The target is a DUF177 domain-containing protein from Bacteroidota.

Target sequence: MKKRDFDIAFRGLALGPHEFQYDLDDTFFTLFEYSDYQGLIGKAELMMLKSETVLDLEWRFTGNIEAPCDVTNEVYTQALTNSFAMQIKFGDEYNDENEELLILPHGDYKFNVGQMIYELVVLSIPSKLLGPNAGSGLEDFIEEEEDEKEEKTDPRWDQLKNLLNK

Starting minibinder sequence: QKEKEEKFKELKEIIKNVAPFFLPREARLMKEIVRQAESGRRFSSRYKKYLKKNFPKNFDFFELLFKVIKKIQ

Co-folded model of the target and the binder:
């Protein structure tokens, strides 16, 4: 699997709908140097509607990873699903600050969807990974008590703020 | 270029130092964000929305991290 496998050359496409499919496995994670999880098997699907000045994209992902259960540490198969919609428009500079809109520089004839698929997959992973044996038998103190305030001696933010201000 | 490399090296050291104060999954995610940013990748607002939804207690730290990354890049 190579980065160029995710190029879409849109300039030569007719106006109207176009479909793209990407079969994903651990070689995709390797391509992005992603090491948090493994055992990826899935499919990312793109429906792209080409208009004269806009590309409308609808993304869908379904798949699985092998993940350790947060309760039991036993590895299990975690099912993953995700979808999102976005637009591509053209402007002076690349801009991805808007959740639903991507701006590409004028003159581009292709774009690479690898990062979009990476986020589609990674953002499908739940914050809590609960395997089949994570039943109610061991609810030991995962309760976070909210402190009134974080301690003022905590250096976490100071180090990062110093780098921001340099 | 060399200045950017030095700043990313400093940022990685900061993340390593603060990791024990976070959940293991948060610490792994911070390290991944820095690594992807160092390779030139940018993060969509969907990524930030995911972090706010799934890790709300420490979202302010992630937001500060993204500000630092943007300045370095």
């Amino acid at each position: 699997m190579k980065k160029r496998d995710f190029d879409i050359a849109f300039r030569g496409l007719a106006l109207g709908p176009h479909e793209f499919q990407y079969d994903l496995d651990d070689t995709f994670f390797t391509l992005f140097e992603y090491s948090d999880y493994q055992g990826l098997i899935g499919k990312a699907e793109l429906m792209m509607l080409k208009s004269e000045t806009v590309l409308d994209l609808e993304w869908r992902f379904t798949g699985n990873i092998e993940a350790p259960c947060d309760v039991t540490n036993e590895v299990y198969t975690q099912a993953l699903t995700n979808s999102f919609a976005m637009q591509i428009k053209f402007g002076d500079e690349y801009n991805d600050e808007n959740e639903e809109l991507l701006i590409l520089p004028h003159g581009d004839y292709k774009f690479n969807v690898g990062q979009m698929i990476y986020e589609l997959v990674v953002l499908s992973i739940p914050s809590k990974l609960l395997g089949p044996n994570a039943g109610s038998g061991l609810e030991d103190f995962i309760e976070e008590e909210e402190d009134e305030k974080e301690e003022k001696t905590d250096p976490r933010w100071d180090q990062l703020k110093n780098l921001l201000n340099k | 270029q060399k200045e950017k490399e030095e700043k990313f090296k400093e940022l990685k050291e900061i993340i390593k130092n603060v990791a024990p104060f976070f959940l293991p999954r948060e610490a792994r995610l911070m390290k991944e964000i820095v690594r992807q940013a160092e390779s030139g990748r940018r993060f969509s607002s969907r990524y930030k929305k995911y972090l706010k939804k799934n890790f709300p207690k420490n979202f302010d730290f992630f937001e500060l991290l993204f500000k630092v990354i943007k300045k370095i890049q």

Every structure and outcome here comes from a model's prediction, and none from a laboratory measurement.

R42K/S45A leaves the binder about as likely to bind, by the model, as its parent, the starting sequence. In the loop before helix 3, K42 hydrogen-bonds to target Q115 through its backbone. On that helix, A45 still rests against target E99 but loses serine's hydrogen bond to the E99 backbone. These small changes may offset each other, and neither swap is kept.

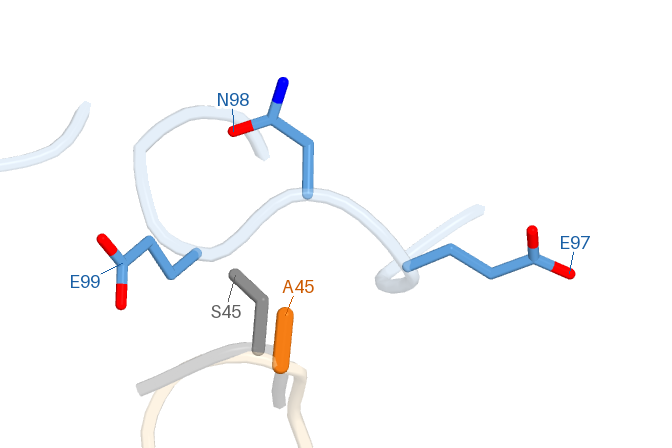
S45A beside target E97, N98 and E99, with the old side chain gray, the new one orange and target residues blue. Dashes in these pictures mark polar contacts in a single prediction; the text follows the consensus of the predictions, so the two can differ.

R28N/E32D, both on helix 2, makes predicted binding more likely, and this design becomes the parent. N28 largely withdraws from target D36, while the shorter D32 keeps glutamate's contact with target Y34 and hydrogen bond to Y118. Binder R42 also gains a salt bridge to target D96. Shorter side chains may let the binder settle differently, but neither swap can be credited alone.

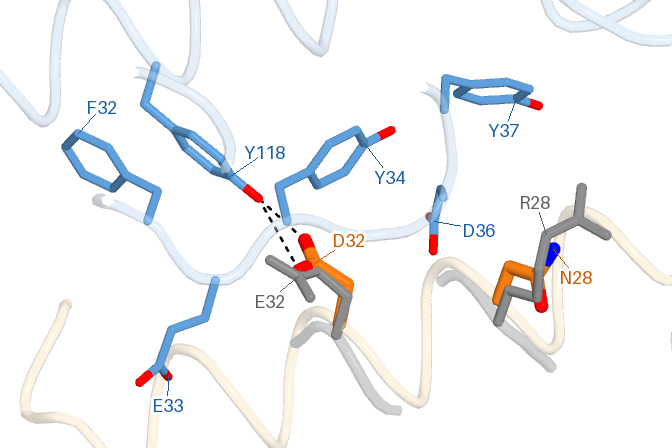
R28N/E32D near target Y34, D36 and Y118.

With V18N/K71L, the modelled chance of binding hardly moves, so the parent stays. On helix 1, N18 keeps valine's contact with target R156 and adds a hydrogen bond to Q159. On helix 4, L71 still lies against target L164 but cannot make lysine's hydrogen bonds to the L164 and K166 backbones. The gain may balance the loss.

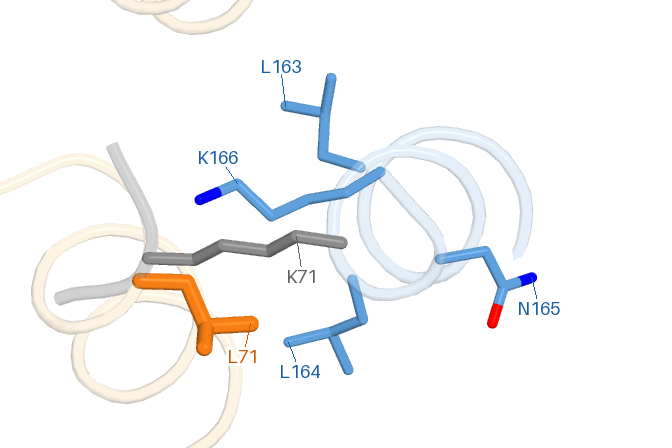
K71L beside target L163 through K166.

The model finds S45R/F61W no more or less likely to bind, and it is set aside. R45 stays against target E99 and reaches the E97 backbone with a hydrogen bond. On helix 4, W61 meets target W157 and L160 just as phenylalanine does, so the larger ring appears to add little.

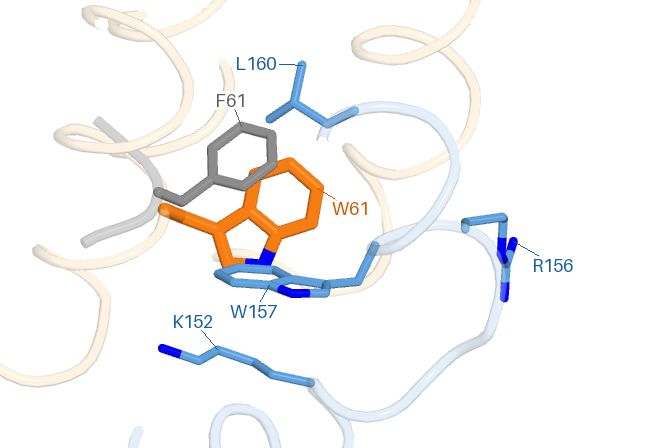
F61W near target R156, W157 and L160.

R25L/R46E is far less likely to bind, by the model, and is dropped. In the parent, R25 on helix 2 forms a salt bridge with target D70 and a hydrogen bond to the S127 backbone. R46 on helix 3 lies against target F84 and E99 and hydrogen-bonds to the A85 and E99 backbones. The model cannot place the new design reliably, so its contacts are unknown. Losing both arginines and putting a negative charge near target E99 is a plausible cause.

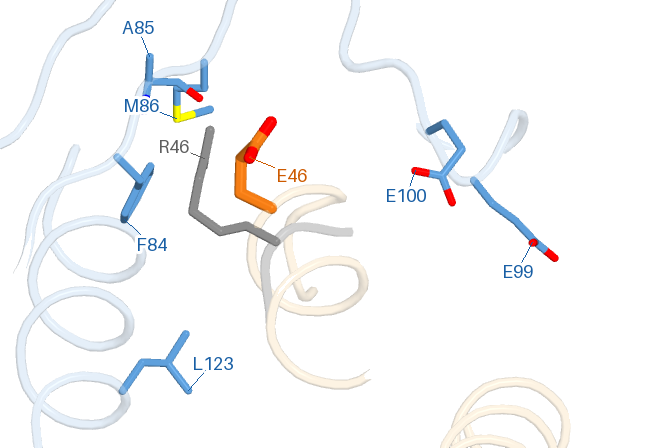
R46E with target F84, A85, E99 and L123.

For R42V/K67Y, predicted binding is about as likely as before, and the parent stands. Valine gives up the loop's salt bridge to target D96, while Y67 on helix 4 leans on target L164, which lysine only grazes. Either the salt bridge matters little or the added hydrophobic contact compensates.

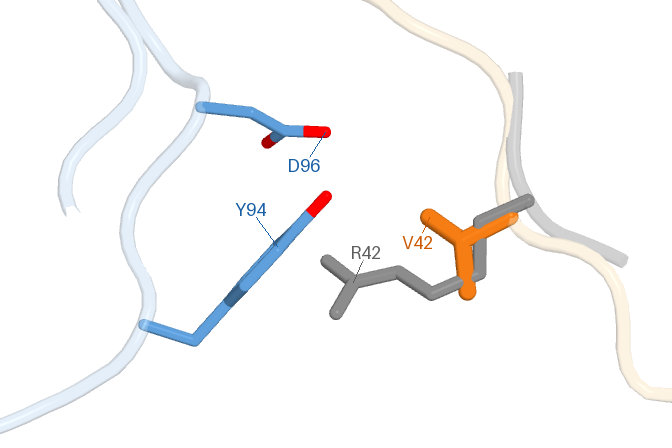
R42V near target Y94 and D96.

The single swap F43P raises the modelled likelihood of binding and is carried forward. Neither residue makes much contact from this loop position, so direct contacts do not explain the gain. Nearby, binder D32 settles against target Y118, binder R35 meets target E33, and binder Q36 moves its hydrogen bond from the target's F32 backbone to Q115. Proline restricts the backbone and may shape the loop in a way that seats helix 2 better.

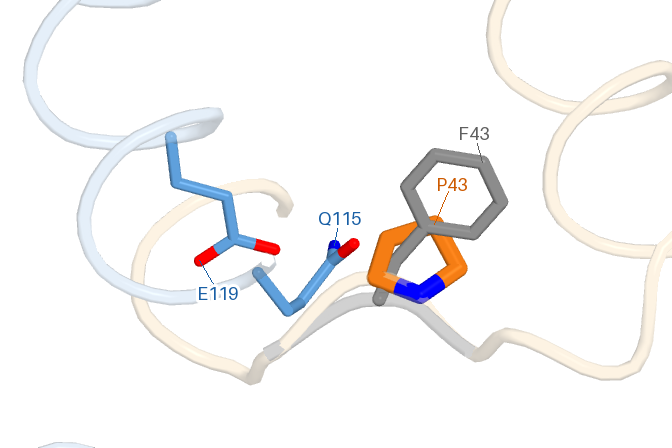
F43P near target Q115 and E119.

S45H makes no real difference to the predicted chance of binding and is not kept. Histidine spreads across target E97, N98 and E99, hydrogen-bonding to the backbone of E97 where serine uses that of E99. Touching more of this target loop does not seem to help in itself.

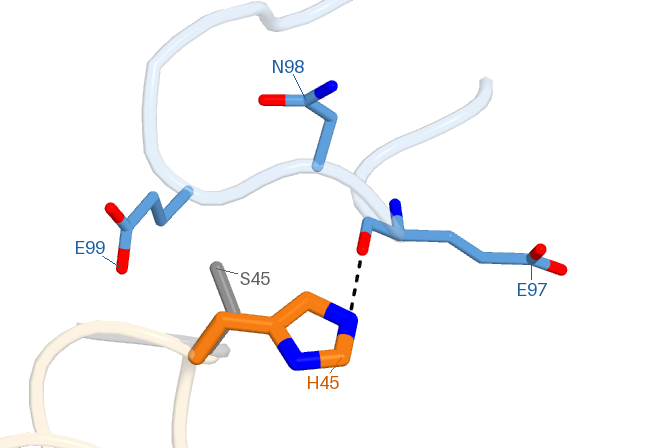
S45H alongside target E97, N98 and E99.

E10D also comes out level with the parent in the model, and the swap is left behind. Shortening this helix 1 side chain removes a salt bridge to target K166 and most of the contact with L163. The bridge apparently contributes little, as is common for ion pairs exposed to water.

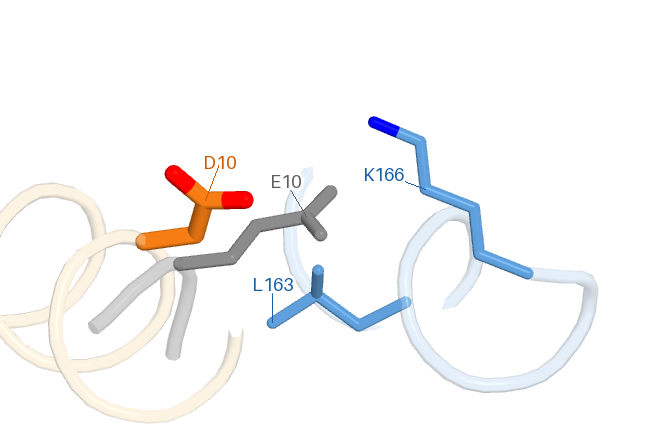
E10D near target L163 and K166.

L23I/L64E is predicted to be about as likely to bind as the parent, which remains in place. Loop residue 23 goes from no stable contact to brushing target S127. On helix 4, E64 keeps leucine's contact with target L160 and trades K161 for W157. The nonpolar stem of glutamate may stand in for part of the leucine.

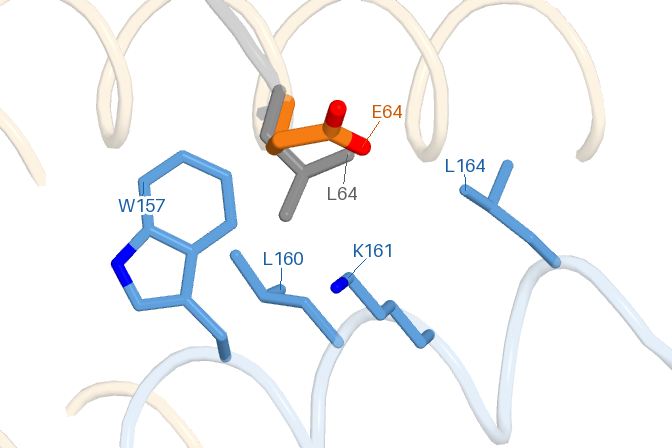
L64E among target W157, L160, K161 and L164.

R41G/K57R lowers the modelled chance of binding and is discarded. Glycine loses R41's contact with target F32 and its hydrogen bond to Q115. In a later loop, R57 reaches target E146 and bonds to its backbone, where lysine has no lasting partner. The loss at position 41, perhaps with a floppier loop, is the likelier cause, though the swaps are not tested separately.

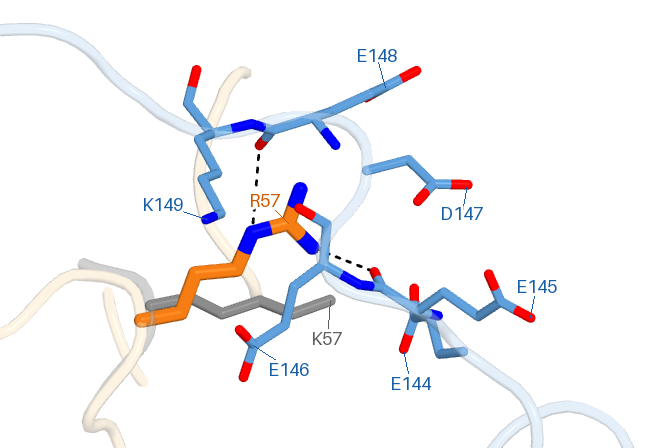
K57R beside the target stretch from E144 to K149.

After F21Y/V68T, the predicted likelihood of binding is essentially unchanged, so neither swap is adopted. Y21 on helix 1 sits more fully against target R156 than phenylalanine does. T68 on helix 4, similar in shape to valine, preserves the contacts with target L160, L163 and L164.

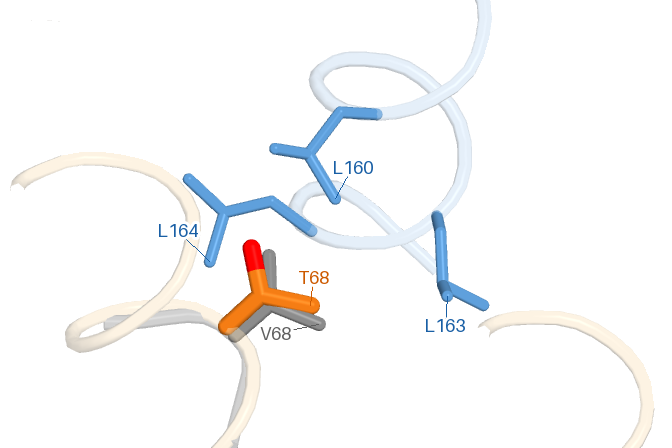
V68T, from the paired swap, among target L160, L163 and L164.

The model rates K7Y/Y47M less likely to bind, and the parent is retained. Y7 on helix 1 makes fuller contact with target L163 and K166 than lysine does. On helix 3, however, M47 keeps only target L123, whereas tyrosine also covers E119, and binder R25, Q36 and S45 each lose a hydrogen bond. The ring at 47 may help position this whole region, although a cost from Y7 cannot be excluded.

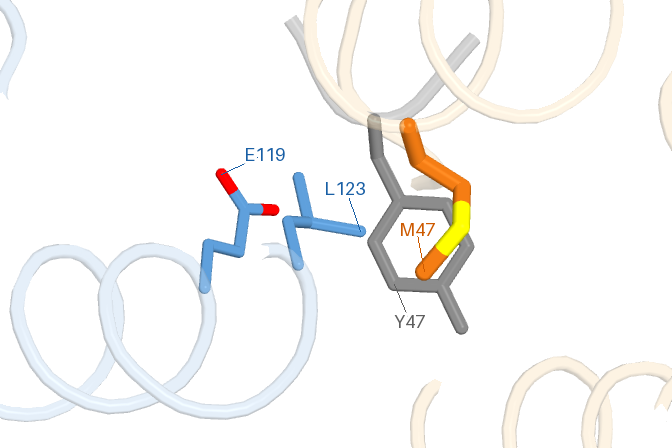
Y47M beside target E119 and L123.

D32R/L64G makes binding far less likely in the model and is rejected. R32 gains a salt bridge to target D36 but gives up aspartate's contact and hydrogen bond with target Y118. G64 has no side chain to replace leucine against target L160 and K161, and glycine tends to destabilize helices. Either swap could account for the drop, since they disturb separate patches.

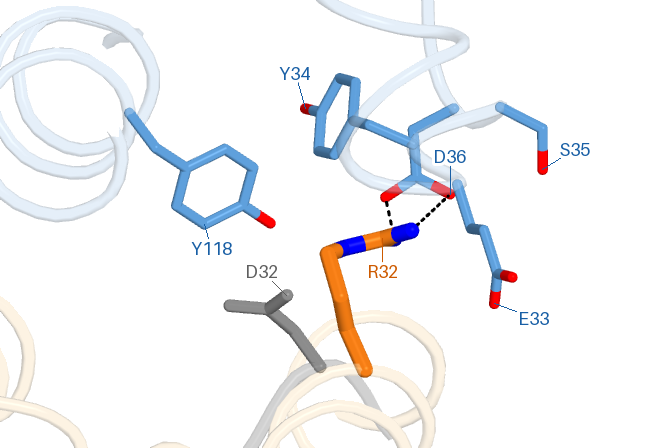
D32R near target Y34, D36 and Y118.

V68T alone leaves the predicted chance of binding where it is, and the parent keeps valine. Threonine again touches target L160, L163 and L164. This site therefore seems to tolerate a hydroxyl when the small, branched shape is preserved.

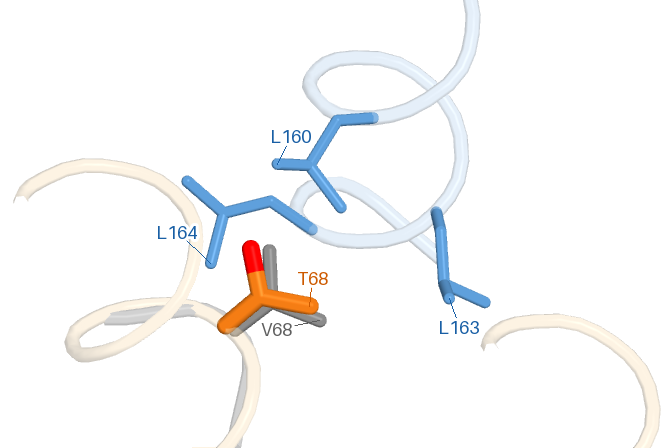
V68T on its own, with target L160, L163 and L164.

P24K/K49N is far more likely to bind, by the model, and becomes the parent. Where proline has no stable contact, K24 on helix 2 forms a salt bridge with target D70. On helix 3, N49 replaces lysine's salt bridge to target E99 with a hydrogen bond. Binder R35 also gains a salt bridge to target D36, while binder Y50, N54 and F55 lose contacts at target I125 and S127. Pairing with D70 is an appealing explanation, but the other swap and the wider shift may contribute.

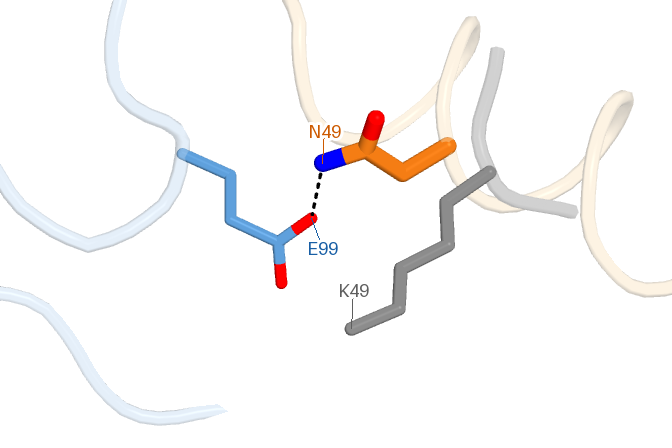
K49N beside target E99.

R25H has no appreciable effect on the modelled likelihood of binding and is not taken up. Histidine stays against target I125 and S127 but loses arginine's hydrogen bonds to the V122 and I125 backbones. Those bonds appear dispensable in this parent, where binder K24 engages target D70. That does not show that leucine at position 25 is harmless in the earlier design.

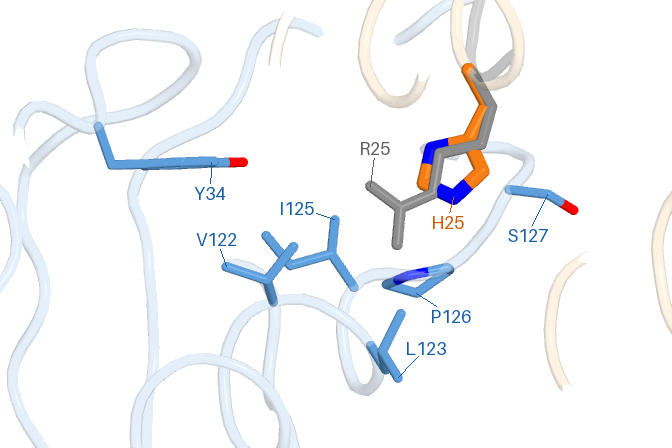
R25H near target V122, I125 and S127.

The best design carries P24K/R28N/E32D/F43P/K49N. It has a confidently predicted interface and is far more likely to bind than the starting design, by the model.

Final sequence: QKEKEEKFKELKEIIKNVAPFFLKREANLMKDIVRQAESGRRPSSRYKNYLKKNFPKNFDFFELLFKVIKKIQ

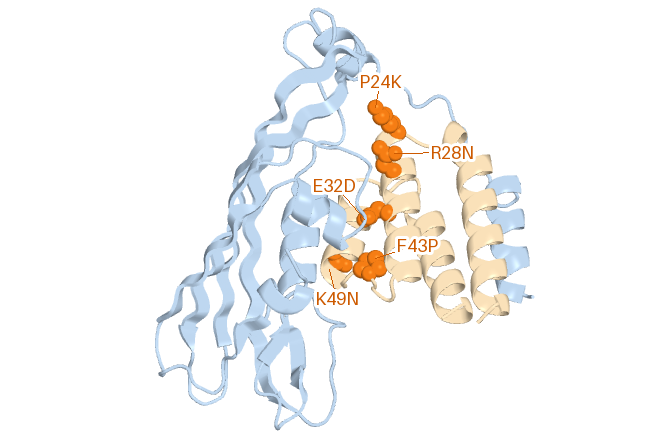
The final complex, with the target pale blue, the binder pale orange and side chains that differ from the start as orange spheres.

The predictions favor a binder that meets the target's acidic loops with basic and polar side chains: K24 at target D70, R35 at target E33 and D36, and R46 and N49 at target E99. Along the target helix from Q115 to L123, they favor a short acid at binder position 32 bonding to target Y118, introduced together with N28. They also appear to favor R41 reaching target Q115 and an aromatic Y47 spanning target E119 and L123. Proline at binder position 43 is the only swap shown to help on its own. The target's W157, L160, L163 and L164 are covered by the binder's nonpolar L11, I14, F61, L64 and V68, with room for some polarity at 64 and 68 when contact is preserved.

Binder positions 42 and 45 tolerate varied side chains without predicted gain. The changes to avoid, each seen only in a paired swap, are reversing the charge at 32 or 46, placing leucine at 25, cutting 41 or 64 back to glycine, and removing the ring at 47.